Notes on a Designed Minibinder and Its Target: Substitutions at the Interface

The target is a bacterial protein annotated as a polymerase beta nucleotidyltransferase domain-containing protein.

Target sequence: MESLITKEKIQEIADKIAKAYKPKKIILFGSWAWGKPNKNSDADLFIIKDENKSQIEMMREVDRILCDRDIPVDILVYKPEQLEKRKTLGDPFILKIINSGKVLYEY
Starting binder sequence: NEEERARRRIEDLLEYAEELIRELGKLGGEKDYDIFMEFLDSIEKMFNSASPSMLSYIIKFIRLDIRYIRYFLEEIERR

Predicted complex (target, then binder):
């Protein structure tokens, strides 16, 4: 049976990440935050974590925390300094996430 | 082998991403081009230092980036 994606299930995923990983913030973005999601739409999560690892290593760590998930989730992880750099540059993707995304967790 | 195929795929995705960023620069201007090219350069640095076990995560990262470049191309075309 195909699992139904809901905002409640997305919040449960964010809570699991928060408990295991303890990031500074988790923001929902993409179609589930500001669009018209369908059954094929992934839940897009933007995570801010201050850690001495590469972004790809941090993505792998979160992916492992979610290994038993029953809905599709896409993960982006930024360090606070990387986020500030992109905000200062005026990156429209980053600004859209920060300004229009839904904060699911904040440390 | 699988590692070689993964690296070739990443190179193809980076080339495609650059083509999209070039299109974005034509439509959105030099600032948008510079912003996304700087981001693409950071991905290339991660790729150059990646171990074989991390290549699949780099592919996921590039694909997500491409998805959002295409999103902004569509936004610009609508205006």
């Amino acid at each position: 049976m195909e699992s139904l994606i809901t905002k409640e299930k997305i919040q449960e995923i964010a809570d699991k990440i928060a408990k295991a990983y303890k990031p500074k913030k988790i923001i929902l973005f993409g179609s589930w935050a500001w669009g018209k999601p369908n059954k094929n739409s992934d839940a897009d999560l933007f995570i801010i974590k201050d850690e001495n690892k590469s972004q790809i290593e941090m993505m792998r760590e979160v992916d492992r925390i979610l290994c038993d998930r029953d809905i599709p989730v896409d993960i982006l992880v930024y360090k606070p300094e990387q986020l500030e750099k992109r905000k200062t540059l005026g990156d429209p993707f980053i600004l859209k996430i920060i300004n229009s995304g839904k904060v699911l967790y904040e440390y | 082998n699988e590692e070689e195929r993964a690296r070739r795929r990443i190179e193809d995705l980076l080339e495609y991403a650059e083509e999209l960023i070039r299109e974005l620069g034509k439509l959105g201007g030099e600032k948008d081009y510079d912003i996304f090219m700087e981001f693409l350069d950071s991905i290339e640095k991660m790729f150059n230092s990646a171990s074989p076990s991390m290549l699949s995560y780099i592919i996921k990262f590039i694909r997500l980036d491409i998805r959002y470049i295409r999103y902004f191309l569509e936004e610009i075309e609508r205006r």

Every structure and every verdict on binding in these notes was computed from a modelled interface; nothing was measured.

1. The first mutant carried one substitution in the starting design, Phe61 to Gln. Position 61 lies in the binder's third helix, where Phe61 packed against the target's Ile56, Met59 and Leu76. Set against the baseline, the mutant was predicted to underperform it, so the starting design remained the baseline. The model gave no reliable placement for Gln61, so its contacts could not be read. A likely reason is polarity: an amide is a poor replacement for an aromatic ring among hydrophobic target side chains.

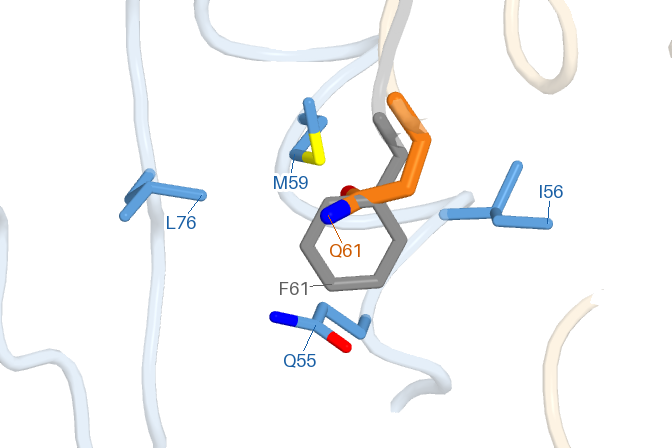
Phe61 to Gln, with the old side chain in gray, the new one in orange, and the target's Gln55, Ile56, Met59 and Leu76 in blue. These views use one predicted model apiece and draw its polar contacts as dashes; the text counts only contacts that most of the models share.

2. The next mutant carried Ser53 to Asp, near the start of the same helix. Ser53 made only slight contact with the target's Arg60. With Asp53 in place, the mutant was expected to surpass the baseline in binding the target, and it became the new baseline. Asp53 formed a salt bridge with Arg60. The probable reason is charge: a small neutral side chain gave way to a negative one beside a positive target residue.

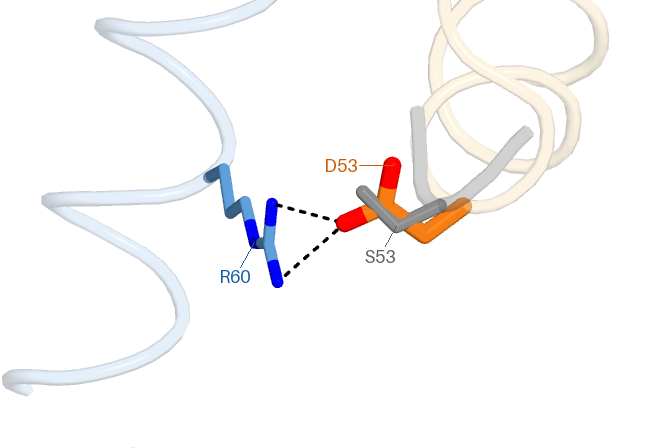
Ser53 to Asp, shown with the target's Arg60.

3. Two substitutions came together here: Asp53 to Gln and Arg67 to His, both in the third helix. Asp53 held its salt bridge with the target's Arg60, while Arg67 formed salt bridges with the target's Asp44 and Asp74. The thing to know about this pair is that it was predicted to weaken the interaction with the target, and by a large margin. The baseline was kept. Neither new side chain was placed reliably. Both changes removed or reduced a charge that faced its opposite, which probably hurt, but the mutant cannot show how much each one cost.

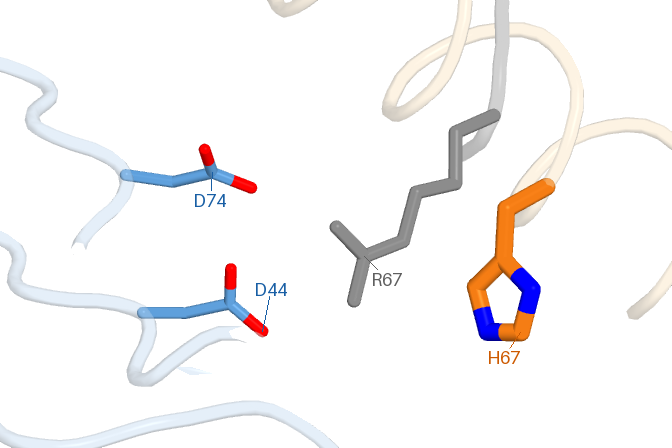
Arg67 to His, shown with the target's Asp44 and Asp74.

4. The substitution was Tyr68 to Leu, further along the third helix. Tyr68 packed against two aromatic residues of the target, Phe29 and Phe93. Measured against the baseline, this mutant was predicted to come off worse, and it was not carried forward. Leu68 still packed on both phenylalanines. Elsewhere, the binder's Phe36 gained contact with the target's Phe93, Leu64 with Phe29 and Tyr71 with Trp34, while Phe61 lost Gln55. The contact list therefore does not explain the result; loss of the aromatic ring is one possible reason.

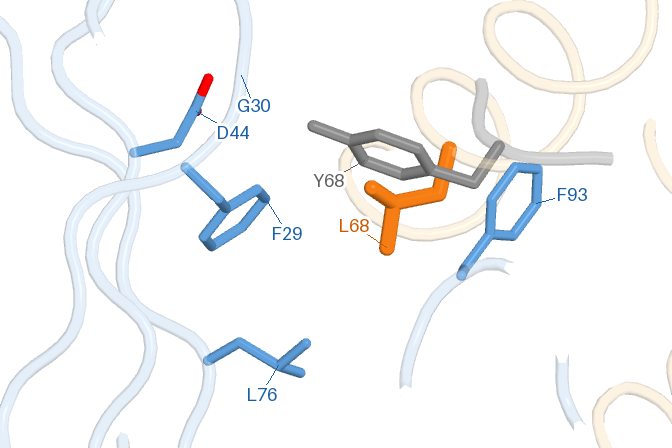
Tyr68 to Leu, shown with the target's Phe29, Gly30, Asp44, Leu76 and Phe93.

5. Position 61 was revisited with Phe61 to Leu. In this baseline Phe61 packed on the target's Gln55, Met59 and Leu76. Given the substitution, the mutant was expected to bind the target better than the baseline did, and Leu61 was carried forward. Leu61 kept Gln55 and Met59 but gave up Leu76. Fewer contacts with a better prediction is not something the list explains. It does fit the earlier Gln mutant in one respect: Leu, unlike Gln, stays hydrophobic.

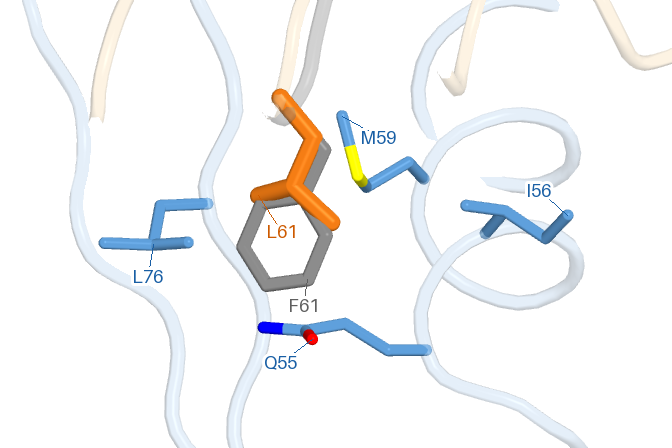
Phe61 to Leu, shown with the target's Gln55, Ile56, Met59 and Leu76.

6. The substitution was Met54 to Phe, one turn or so before position 57 in the third helix. Met54 packed on the target's Ile56, Glu57 and Arg60. Its predicted effect was to weaken the interaction with the target, so Met54 stayed in the baseline. Phe54 touched the same three residues. The binder's Met46 lost its contact with the target's Ile56, and Phe72 gained one with Phe93. The bulkier, stiffer ring may have fitted less well, though the evidence for that is thin.

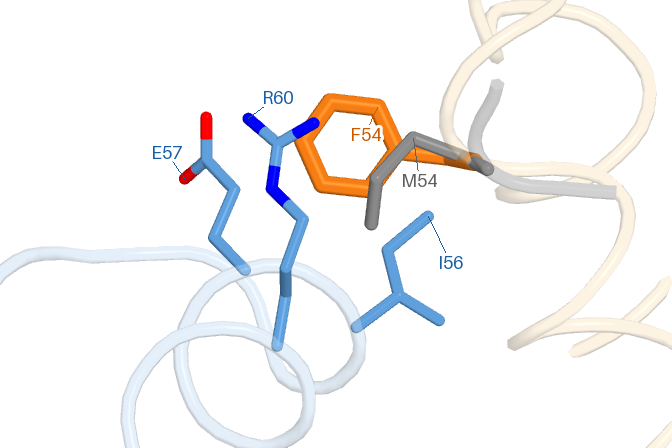
Met54 to Phe, shown with the target's Ile56, Glu57 and Arg60.

7. This mutant combined Met46 to Ile, in the second helix, with Leu61 to His, in the third. Met46 packed on the target's Gln55 and Ile56, and Leu61 on Gln55 and Met59. Against the baseline, the pair was predicted to do far worse, and neither substitution was kept. Ile46 retained only Ile56. His61 packed on Ile56, Met59 and Leu76; the binder's Leu64 gained Asp74, and Tyr57 lost Ile56. A polar ring in a largely hydrophobic patch is a plausible problem, but the two changes were never separated.

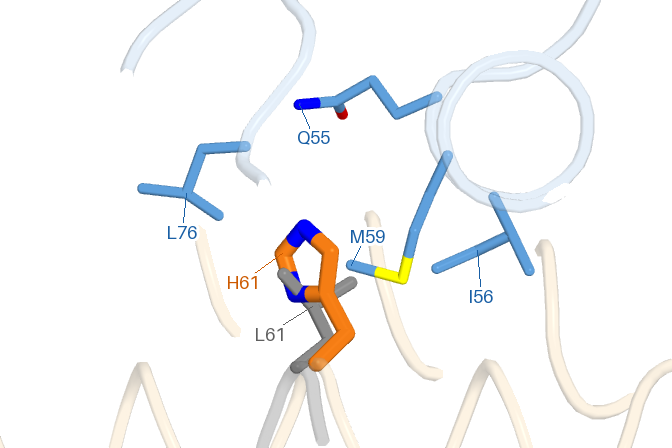
Leu61 to His, shown with the target's Gln55, Ile56, Met59 and Leu76.

8. Two third-helix substitutions were made: Tyr57 to Asp and Tyr71 to Leu. Tyr57 packed on the target's Ile56, Met59, Arg60 and Asp63 and also hydrogen-bonded to Asp63. Tyr71 only grazed Lys96. The mutant was expected to fall far short of the baseline in binding the target, which left the baseline unchanged. Neither new side chain had a dependable position in the model. Asp57 would bring a negative charge towards the target's own Asp63 and remove a large aromatic surface, a likely source of trouble, although Leu71 changed at the same time.

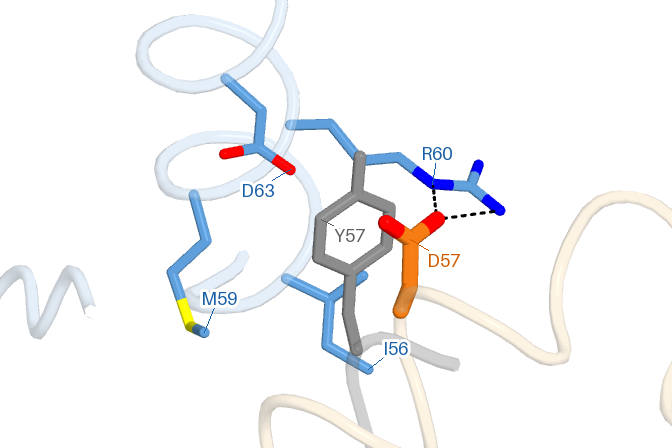
Tyr57 to Asp, shown with the target's Ile56, Met59, Arg60 and Asp63.

9. Here Met54 to Leu was joined by Phe72 to Tyr, near the end of the third helix. Met54 packed on the target's Ile56, Glu57 and Arg60, and Phe72 on Pro92. The thing to know about this pair is that it was predicted to strengthen the interaction with the target, and both substitutions entered the baseline. Leu54 and Tyr72 kept exactly the contacts of the residues they replaced. The contacts therefore give no reason for the predicted gain, and the credit cannot be divided.

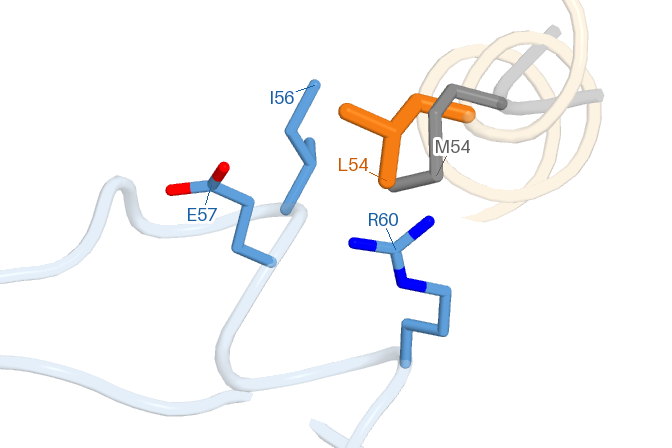
Met54 to Leu, shown with the target's Ile56, Glu57 and Arg60.

10. Tyr57 to Asp returned, this time with Leu64 to Phe. Tyr57 had the same packing and hydrogen bond as before, and Leu64 packed on the target's Leu76. Compared with the baseline, the mutant was predicted to be much the weaker, and the baseline stood. Again, neither new side chain was placed with confidence. The charge argument for Asp57 near Asp63 applies here too, while the share due to Phe64 remains unknown.

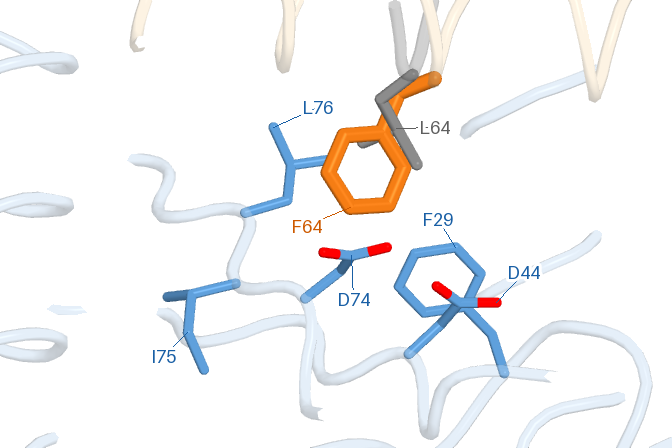
Leu64 to Phe, shown with the target's Phe29, Asp44, Asp74, Ile75 and Leu76.

11. The substitutions were Lys60 to Thr and Tyr71 to Glu, both in the third helix. Lys60 had a marginal contact with the target's Met59, and Tyr71 a marginal one with Lys96. The mutant was expected to surpass the baseline in binding the target, and both changes were carried forward. Thr60 packed on Met59, whereas Glu71 made no lasting contact. Leu64 gained Asp74, but Ile35 lost Leu89, Met46 lost Gln55 and Arg67 lost its salt bridge with Asp74. With losses and gains mixed, the contacts do not account clearly for the predicted improvement.

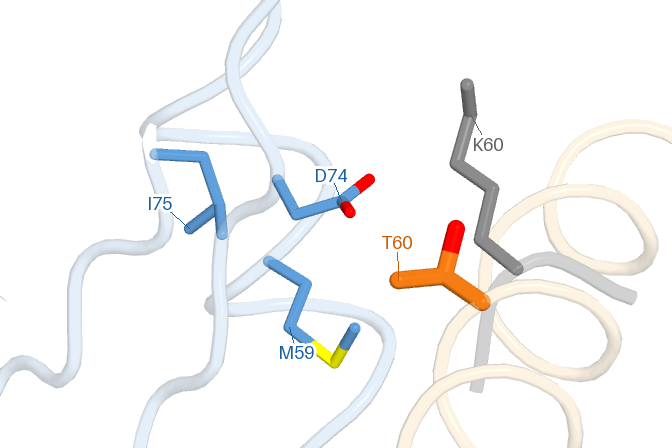
Lys60 to Thr, shown with the target's Met59, Asp74 and Ile75.

12. This mutant paired Leu54 to His with Tyr68 to Trp. Leu54 packed on the target's Ile56, Glu57 and Arg60, and Tyr68 on Pro92 and Phe93. Together the substitutions were predicted to weaken the interaction with the target, and neither was kept. His54 held Ile56 and formed a hydrogen bond with Glu57. Trp68 packed on Phe29, Leu76 and Phe93. Asp53 gained packing on Arg60 and Tyr72 on Pro92, but Leu64 lost Leu76. The larger Trp may have crowded Leu64, though His54 could equally be responsible.

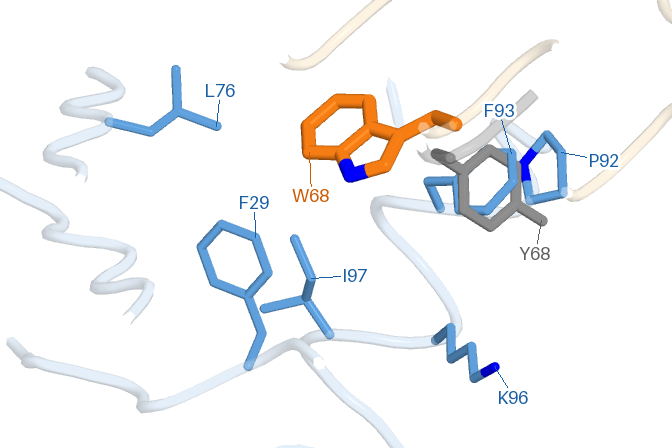
Tyr68 to Trp, shown with the target's Phe29, Leu76, Pro92, Phe93, Lys96 and Ile97.

13. Two neighbours in the second helix changed: Glu38 to Asp and Phe39 to Ser. Glu38 formed salt bridges with the target's Lys85 and Arg86, and Phe39 lightly touched Tyr78 and Arg86. Next to the baseline, the mutant was predicted to perform better, and it became the new baseline. Asp38 preserved both salt bridges, as its matching negative charge would suggest. Ser39 kept only a light touch on Arg86. Ile35 gained Pro92 and Leu64 gained Phe93. Which substitution helped cannot be told.

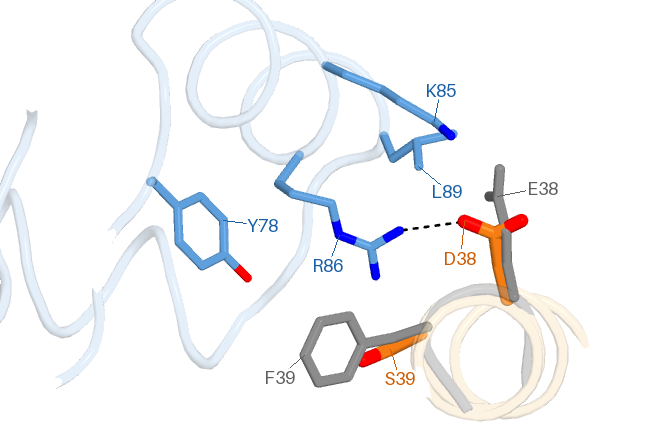
Glu38 to Asp and Phe39 to Ser, shown with the target's Tyr78, Lys85, Arg86 and Leu89.

14. Position 57 was now changed alone, Tyr57 to Trp. Tyr57 packed on the target's Ile56, Met59, Arg60 and Asp63, with its hydrogen bond to Asp63. The mutant was expected to fall well short of the baseline in binding the target, so Tyr57 stayed. Trp57 packed on all four residues but lost the hydrogen bond. Met46 exchanged Ile56 for Gln55, and Arg67 regained a salt bridge with Asp74. The missing hydrogen bond, along with the greater bulk of Trp, is the likeliest reason.

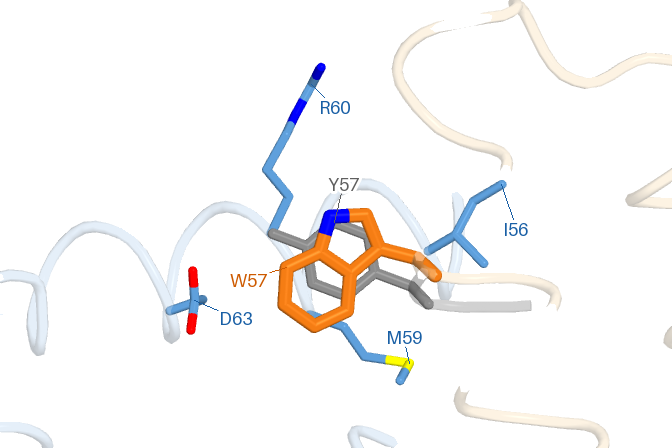
Tyr57 to Trp, shown with the target's Ile56, Met59, Arg60 and Asp63.

15. Leu61 to Phe and Leu64 to Met were made together. Leu61 packed on the target's Gln55 and Met59, and Leu64 on Phe29, Leu76 and Phe93. This pair was predicted to weaken the interaction with the target greatly, and the baseline was retained. Phe61 packed on Gln55, Met59, Leu76 and Tyr78. Met64 kept Phe29 and Leu76, gained Asp74 and lost Phe93, while Ile35 gained Leu89. More contacts did not mean a better prediction, and the list does not say why.

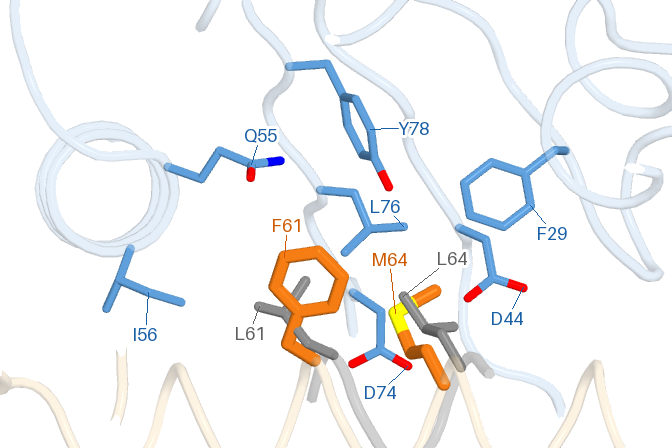
Leu64 to Met and Leu61 to Phe, shown with the target's Phe29, Asp44, Gln55, Ile56, Asp74, Leu76 and Tyr78.

16. The substitution was Tyr68 to Lys. Tyr68 packed on the target's Pro92 and Phe93. Relative to the baseline, the mutant was predicted to underperform, and Tyr68 was kept. Lys68 held only Phe93. Leu64 lost both Phe29 and Phe93, while Met46 gained Gln55. A charged, flexible chain is probably a weak substitute for an aromatic one against proline and phenylalanine.

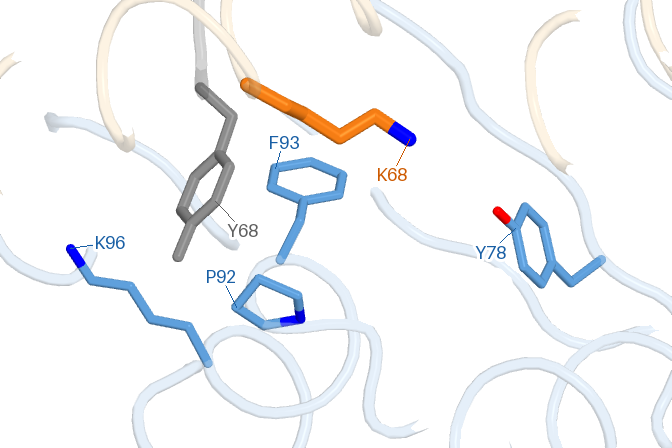
Tyr68 to Lys, shown with the target's Tyr78, Pro92, Phe93 and Lys96.

The best design overall was therefore the mutant of paragraph 13, predicted to be far better than the start. It carried Asp38, Ser39, Asp53, Leu54, Thr60, Leu61, Glu71 and Tyr72.

Final binder sequence: NEEERARRRIEDLLEYAEELIRELGKLGGEKDYDIFMDSLDSIEKMFNSASPDLLSYIITLIRLDIRYIREYLEEIERR

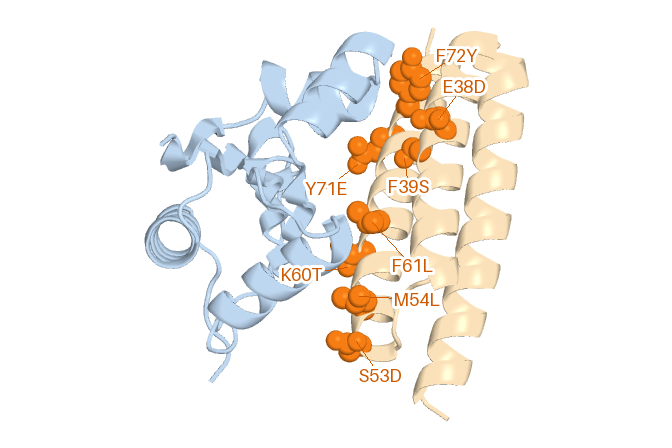
The whole final complex, with the target in pale blue, the binder in pale orange, and the side chains that differ from the start as orange spheres.

What does this target want from a binder? The predictions favor a hydrophobic stripe along the third helix, flanked by well-matched charges. Position 57 was the most demanding: Tyr packed and hydrogen-bonded to the target's Asp63, Trp alone was predicted to be far worse, and so were both pairs that contained Asp. Position 68 favored Tyr over Leu or Lys; Trp was tried only alongside His54. At 61, Leu was preferred to Phe, and Phe to Gln. At 54, Met was preferred to Phe, and Leu was predicted to do well in company with Tyr72. Leu64 looks worth keeping, though Phe and Met were tested there only in pairs.

For charge, the predictions favor Asp53 facing the target's Arg60, an acidic residue at 38 facing Lys85 and Arg86, and Arg67 facing Asp44. The case for Arg67 is less certain, since it was replaced only together with Asp53. At the edges, Ser39, Thr60 and Glu71 were accepted within favorable pairs, so large side chains do not seem essential there.

The things to avoid, as far as the predictions go, are polar or charged groups in the hydrophobic stripe, a negative charge near Asp63, and the assumption that a bigger side chain or a longer contact list means stronger predicted binding.